User: The target is 40S ribosomal protein S12: MSDVEENNAPEVADEVEVSAESGSKGQMSVLDALKGVLKLSLMHDGLARGLREASKALDRRQAHMCVLNEACEEEAYKKLVIALCSEHKIPLIKVPDGKQLGEWAGLCVLDREGNARKVVNCSCVVVKDWGEESQERSILLNYFQTEQ

The starting minibinder is: SNELEAAIMRVFSQIKRLIKADDEEDEDDDEDEEEDEELLERIERVIYRNPDIFADVLEELLQ

Computed backbone of the complex, before any changes:
């Protein structure tokens, strides 16, 4: 009966979830890294949010990077942001969800559990100040070097 | 061509409206009006300098 201990080991093997993380789980995604960078920059007042402030920051050469909501329906808006980034050689990341971008940029109210509420759709964010060093920043910088 | 210039001015007008809509939320920031006019002048020039980037929008307006 002491052999029962071996059965525990069905090694649970079929903790299928273990073996297969079928997705790529070993690496932080670019979007996860972007979230972290935006959060740290926000804490240091380093974000320009919305077309007016983002355009000013890009024109004044204050930008380290730019985030554009690809789902924005105003094509002239998106083309302007792209043109400004192109002229100033600012890295540009496009994201698919403006509500998510708004949450990451702090255009929301947090509830008692820390969940975002009343999130404002955001179509453009510029990082003027990275804030603190982070693994997320390093991931983004490496992404810009390898994907450019 | 006059048609291309008209299309560029329509794109610029769309962008100007978007920027001015942001201003109406805060009347206490009248100080920014001069900066906004300078920004708008530079935006107009950006459009003229980048017709390839704006091509799809311009073609749509030229119809």
């Amino acid at each position: 009966m002491s052999d029962v201990e071996e059965n525990n080991a069905p090694e649970v093997a079929d903790e299928v979830e273990v073996s297969a993380e079928s997705g790529s789980k070993g690496q932080m995604s670019v979007l996860d890294a972007l979230k972290g960078v935006l959060k740290l920059s926000l804490m240091h007042d380093g974000l320009a949010r919305g077309l007016r402030e983002a355009s000013k920051a890009l024109d004044r050469r204050q930008a380290h990077m730019c985030v554009l909501n690809e789902a924005c329906e105003e094509e002239a808006y998106k083309k302007l942001v792209i043109a400004l980034c192109s002229e100033h050689k600012i890295p540009l990341i496009k994201v698919p969800d403006g509500k998510q971008l708004g949450e990451w940029a702090g255009l929301c109210v947090l509830d008692r559990e820390g969940n975002a509420r009343k999130v404002v759709n955001c179509s453009c964010v510029v990082v003027k100040d990275w804030g603190e060093e982070s693994q997320e920043r390093s991931i983004l910088l490496n992404y810009f070097q390898t994907e450019q | 061509s006059n048609e291309l210039e008209a299309a560029i001015m329509r794109v610029f007008s769309q962008i100007k409206r978007l920027i001015k809509a942001d201003d109406e939320e805060d009347e206490d920031d009248d100080e920014d009006e001069e900066e906004d006019e300078e920004l708008l002048e530079r935006i107009e020039r950006v459009i003229y300098r980048n017709p390839d980037i704006f091509a799809d929008v311009l073609e749509e307006l030229l119809q």

Model: All structures and binding effects here are computed estimates that would need confirming by experiment.

User: In binder helix 1, S13 has no steady contact and Q14 grazes target A76. Is S13->E with Q14->R better, worse or the same for binding?

Model: Far worse, by prediction, so the starting design stays. No reliable bound arrangement emerges, and the sparse original contacts don't explain why.

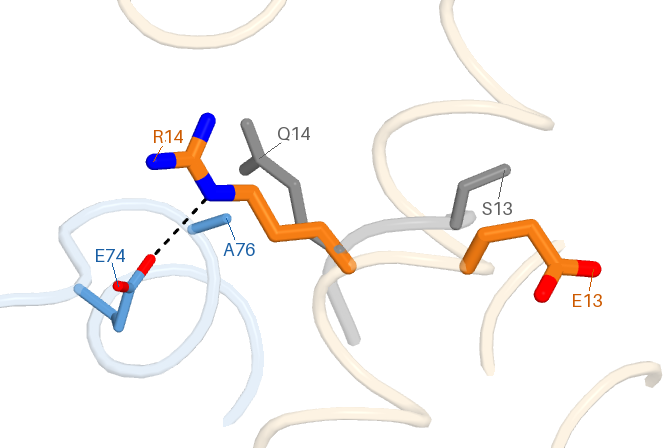
S13->E and Q14->R near target E74 and A76, with old side chains gray, new ones orange and target residues blue. These views use one predicted model apiece and draw its polar contacts as dashes; some don't hold up in repeat predictions, and the text doesn't count them.

User: L39 in helix 2 rests on target S55 and K56, and I53 in helix 3 on K79, I82 and A83. Does L39->V with I53->Y weaken or strengthen association?

Model: It greatly weakens predicted association, so neither is kept. The binder finds no convincing placement; valine may be too short, or tyrosine too bulky.

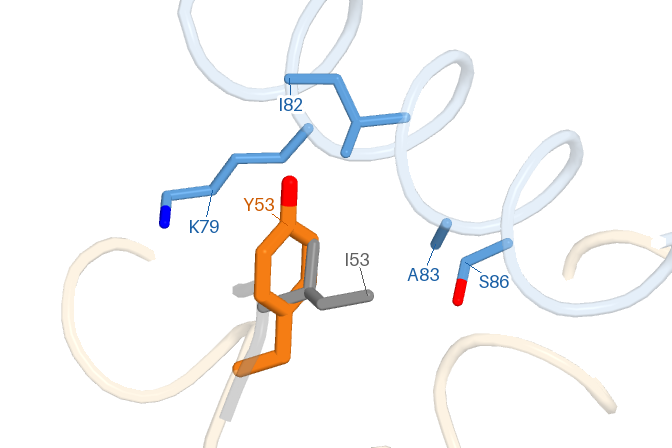
I53->Y beside target K79, I82, A83 and S86.

User: D23 in helix 1 and D32 in helix 2 both form salt bridges with target R52. Does D23->A with D32->E make a weaker or stronger partner?

Model: Stronger, the prediction suggests, making this the best design so far. Neither new residue steadily touches the target here, so the contacts leave the gain unexplained.

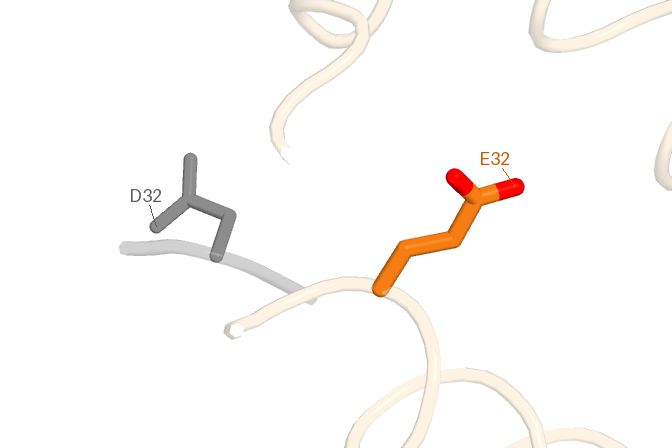
D32->E, with the old binder overlaid on the new pose and no target residue near enough to show.

User: In helix 1, L18 touches target E74, while D22 has no steady partner. I'm thinking about L18->M with D22->E. Worth it?

Model: Probably, yes. A gain is predicted, and both carry forward. M18 lies against target L51, E74 and Y77, while E22 packs against L51 and R52 and hydrogen-bonds to their backbone. Binder I19 also picks up L51. Methionine's flexibility and glutamate's extra reach may suit this patch.

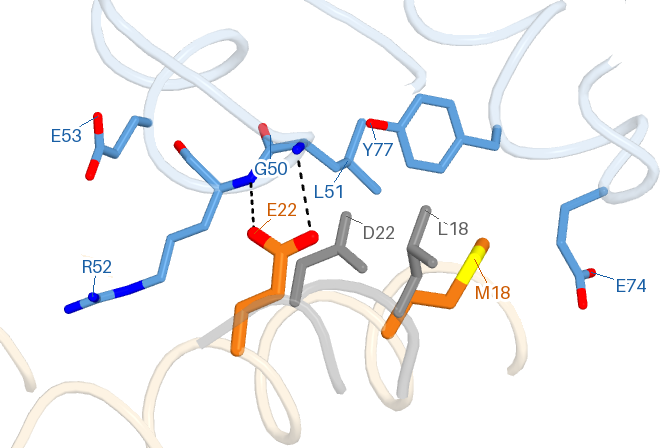
L18->M and D22->E, old binder overlaid on the new pose, with target G50, L51, R52, E53, E74 and Y77.

User: I19 in helix 1 contacts target L51 and R52; D30 in helix 2 has no lasting contact. Does I19->F with D30->E lose affinity?

Model: Yes, predicted affinity falls, so both are dropped. F19 retains R52, but it and binder M18 lose L51, and E30 stays unengaged. The ring may fit poorly here.

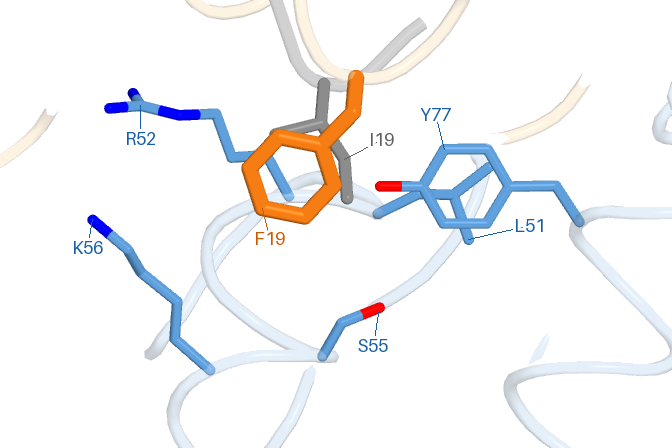
I19->F among target L51, R52, S55, K56 and Y77.

User: V11 in helix 1 grazes target A76, and loop residue D28 forms a salt bridge with target R52. Should V11->L with D28->V go into affinity maturation?

Model: Yes; they seem to boost modelled binding, and both join the best design so far. L11 settles against A76, which binder I15 releases. V28 only brushes R52, and binder A23 loses touch with it. Leucine's longer nonpolar reach may outweigh the lost bridge.

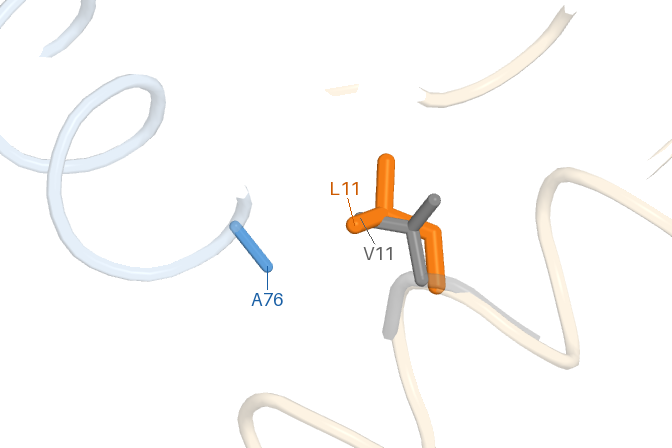
V11->L beside target A76.

User: In helix 1, I15 touches target L80, and M18 touches L51, E74 and Y77. Is I15->M with M18->R better, worse or the same as the best design so far?

Model: Worse, as computed, so neither stays. M15 spans target A76, Y77 and L80. R18 keeps Y77 and forms a salt bridge with E74 but leaves L51, whose nonpolar contact may matter more.

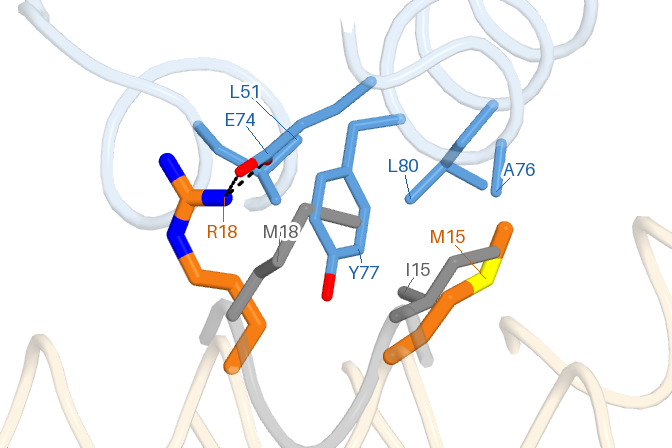
I15->M and M18->R with target L51, E74, A76, Y77 and L80.

User: Q14 skims target A76, and F54 in helix 3 sits against target K79, L80 and A83. Does Q14->V with F54->Y weaken or strengthen association?

Model: It weakens it in the model, and both are set aside. V14 meets target E74, but Y54 has no steady contact, and binder I53 and V57 lose I82 and E75, respectively. Tyrosine's hydroxyl may be unwelcome on this largely nonpolar surface.

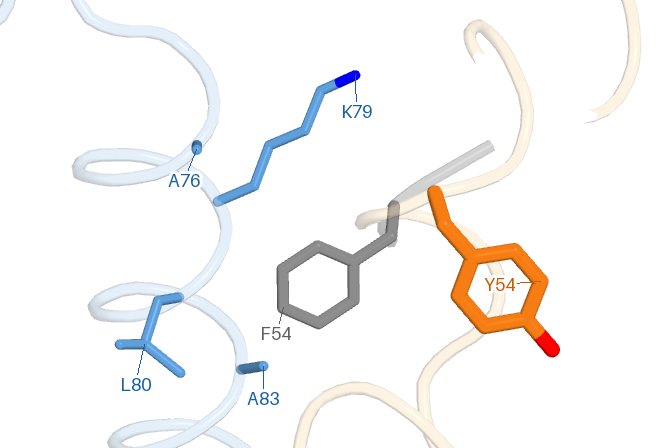
F54->Y near target A76, K79, L80 and A83.

User: E22 hydrogen-bonds to the target backbone at L51 and R52, and R42 in helix 2 pairs with target D59. Is the E22->R, R42->N variant a weaker or stronger partner?

Model: Weaker, it appears from the prediction, so it isn't kept. R22 touches target R52 and Y77 without those backbone bonds, N42 hydrogen-bonds to D59, and binder M18 and I19 lose L51. Poorer charge matching at either site could contribute.

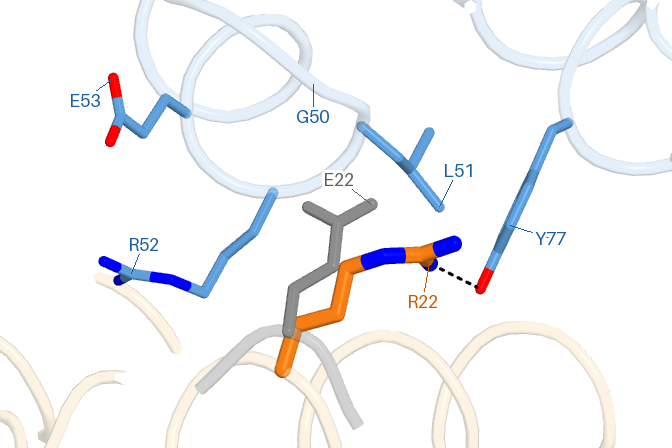
E22->R with target G50, L51, R52, E53 and Y77.

User: V46 in helix 2 touches target E87; N50 in the following loop touches A83 and hydrogen-bonds to E87. Is V46->R with N50->K worth it?

Model: Probably not; binding is predicted to fall sharply, so both are discarded. R46 forms salt bridges with target D59 and E87 and touches L84, but K50 disengages. Binder R49 loses its E87 bridge, and I53 loses target K79 and I82. Crowded positive charges may unsettle this region.

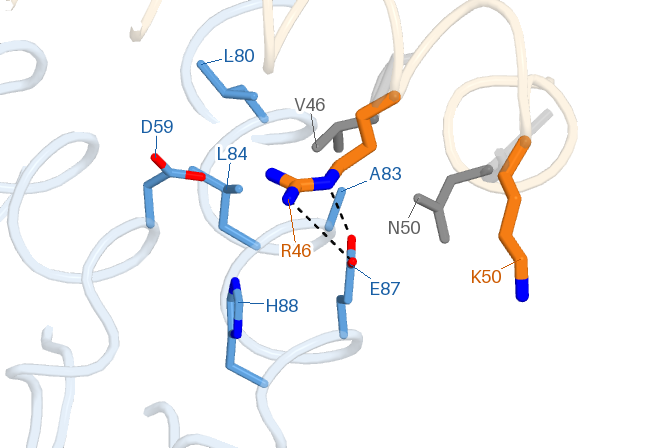
V46->R and N50->K with target D59, L80, A83, L84, E87 and H88.

User: D36 in helix 2 forms salt bridges with target R52 and K56, while V46 meets target E87. Does D36->W with V46->Y lose affinity?

Model: Yes, a large loss is predicted, and neither is retained. No dependable complex emerges, perhaps because a well-placed acid disappears and bulky rings arrive.

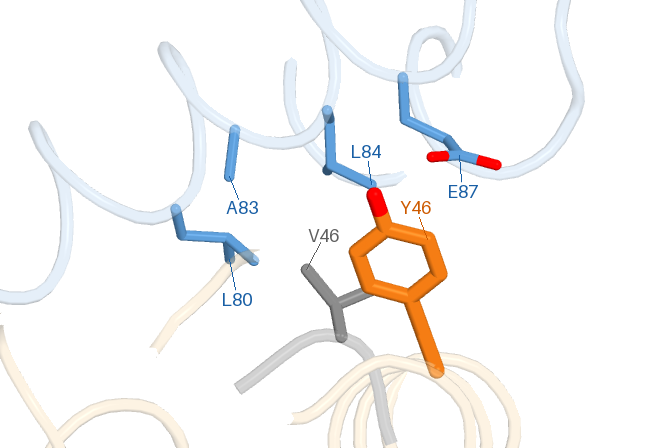
V46->Y near target L80, A83, L84 and E87.

User: I19 lies against target L51 and R52, and N50 against target A83 and E87. Should I19->W with N50->Y go into affinity maturation?

Model: No; they seem to undermine computed binding severely. W19 trades L51 for target S55 and K56, and binder E35 loses its K56 bridge. Y50 preserves the old contacts and adds target S86. As with phenylalanine, a ring at 19 may disrupt packing at L51, though Y50 could also contribute.

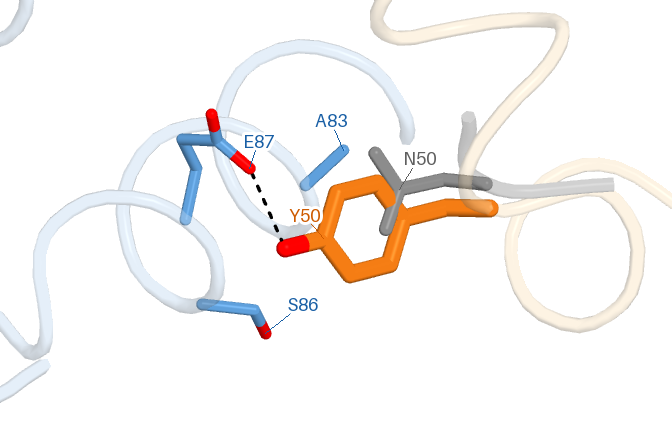
N50->Y beside target A83, S86 and E87.

User: V28 brushes target R52, and V46 touches target E87. Is V28->Y with V46->Y better, worse or the same?

Model: Far worse, by prediction, so both are left out. Y28 has no steady partner. Y46 contacts target A83 and hydrogen-bonds to E87, while binder N50 loses those same interactions and R49 loses its bridge. Like arginine, tyrosine at 46 may displace its neighbors.

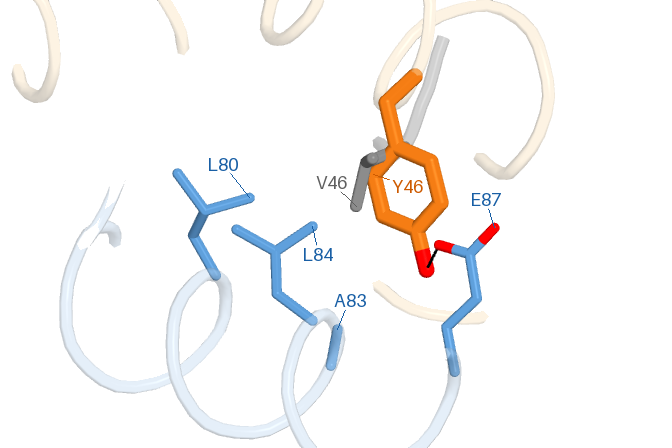
V46->Y with target L80, A83, L84 and E87.

User: E22 bonds to the backbone of target L51 and R52, and D36 pairs with target R52 and K56. Does E22->S with D36->L weaken or strengthen association?

Model: It is expected to weaken it, so neither carries forward. S22 bonds only to R52's backbone, L36 touches R52 without a salt bridge, and binder M18 and I19 lose L51. Reduced reach and lost negative charge are plausible causes.

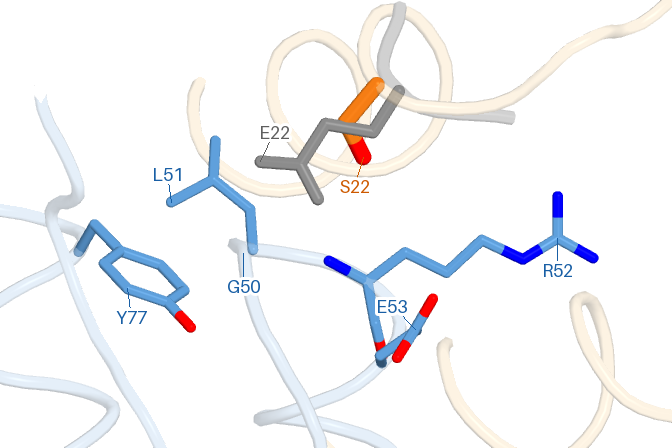
E22->S near target G50, L51, R52, E53 and Y77.

User: In helix 2, E32 now forms a salt bridge with target R52, as E35 does with K56 and R60. Does E32->N with E35->R make a weaker or stronger partner?

Model: Weaker, the model suggests, so both are dropped. N32 merely skims R52 and K56, and R35 puts positive charge near R60, probably replacing attraction with repulsion.

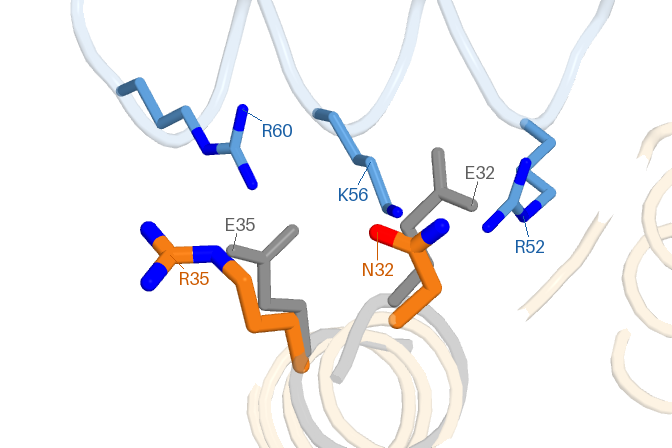
E32->N and E35->R with target R52, K56 and R60.

User: L39 rests on target S55, K56 and D59, and V57 in helix 3 on target E75. Does L39->K with V57->R lose affinity?

Model: Yes, predicted affinity drops steeply, and neither is adopted. There is no trustworthy bound structure to inspect, but long, charged side chains may suit these packing sites poorly.

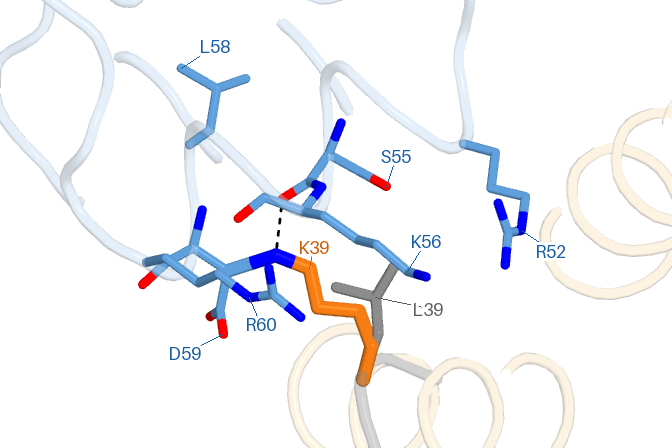
L39->K among target R52, S55, K56, L58, D59 and R60.

User: Which design is best overall?

Model: The one carrying V11->L, L18->M, D22->E, D23->A, D28->V and D32->E, predicted to bind far better than the start through a confidently modelled interface: SNELEAAIMRLFSQIKRMIKAEAEEDEVDDEEEEEDEELLERIERVIYRNPDIFADVLEELLQ

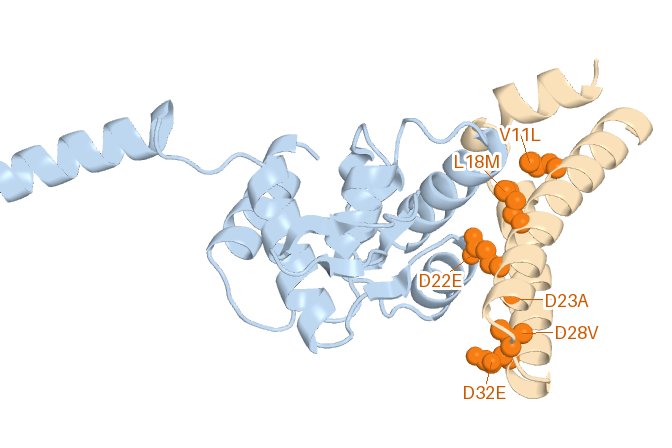
The final complex, with the target pale blue, the binder pale orange and changed side chains as orange spheres.

User: What does this target want from a binder?

Model: The predictions favor nonpolar packing bordered by matched charges, though the changes come in pairs, so individual preferences are inferences. Binder L11, I15, I43, I53 and F54 cover the target helix around A76, L80 and A83, with V57 at target E75. Flexible M18 and branched I19 meet target L51, and L39 rests by target S55.

The target's basic R52, K56 and R60 favor acids at binder 26, 32, 35 and 36, plus a glutamate at 22 to reach the L51 and R52 backbone. Target D59 and E87 pair with binder R42 and R49, and a compact V46 seems to leave N50 room to hydrogen-bond to E87.

The predictions favor avoiding rings at binder 19, bulk at 46, tyrosine at 54, positive charge at 18, 22 or 35, and replacement of D36, L39 or N50.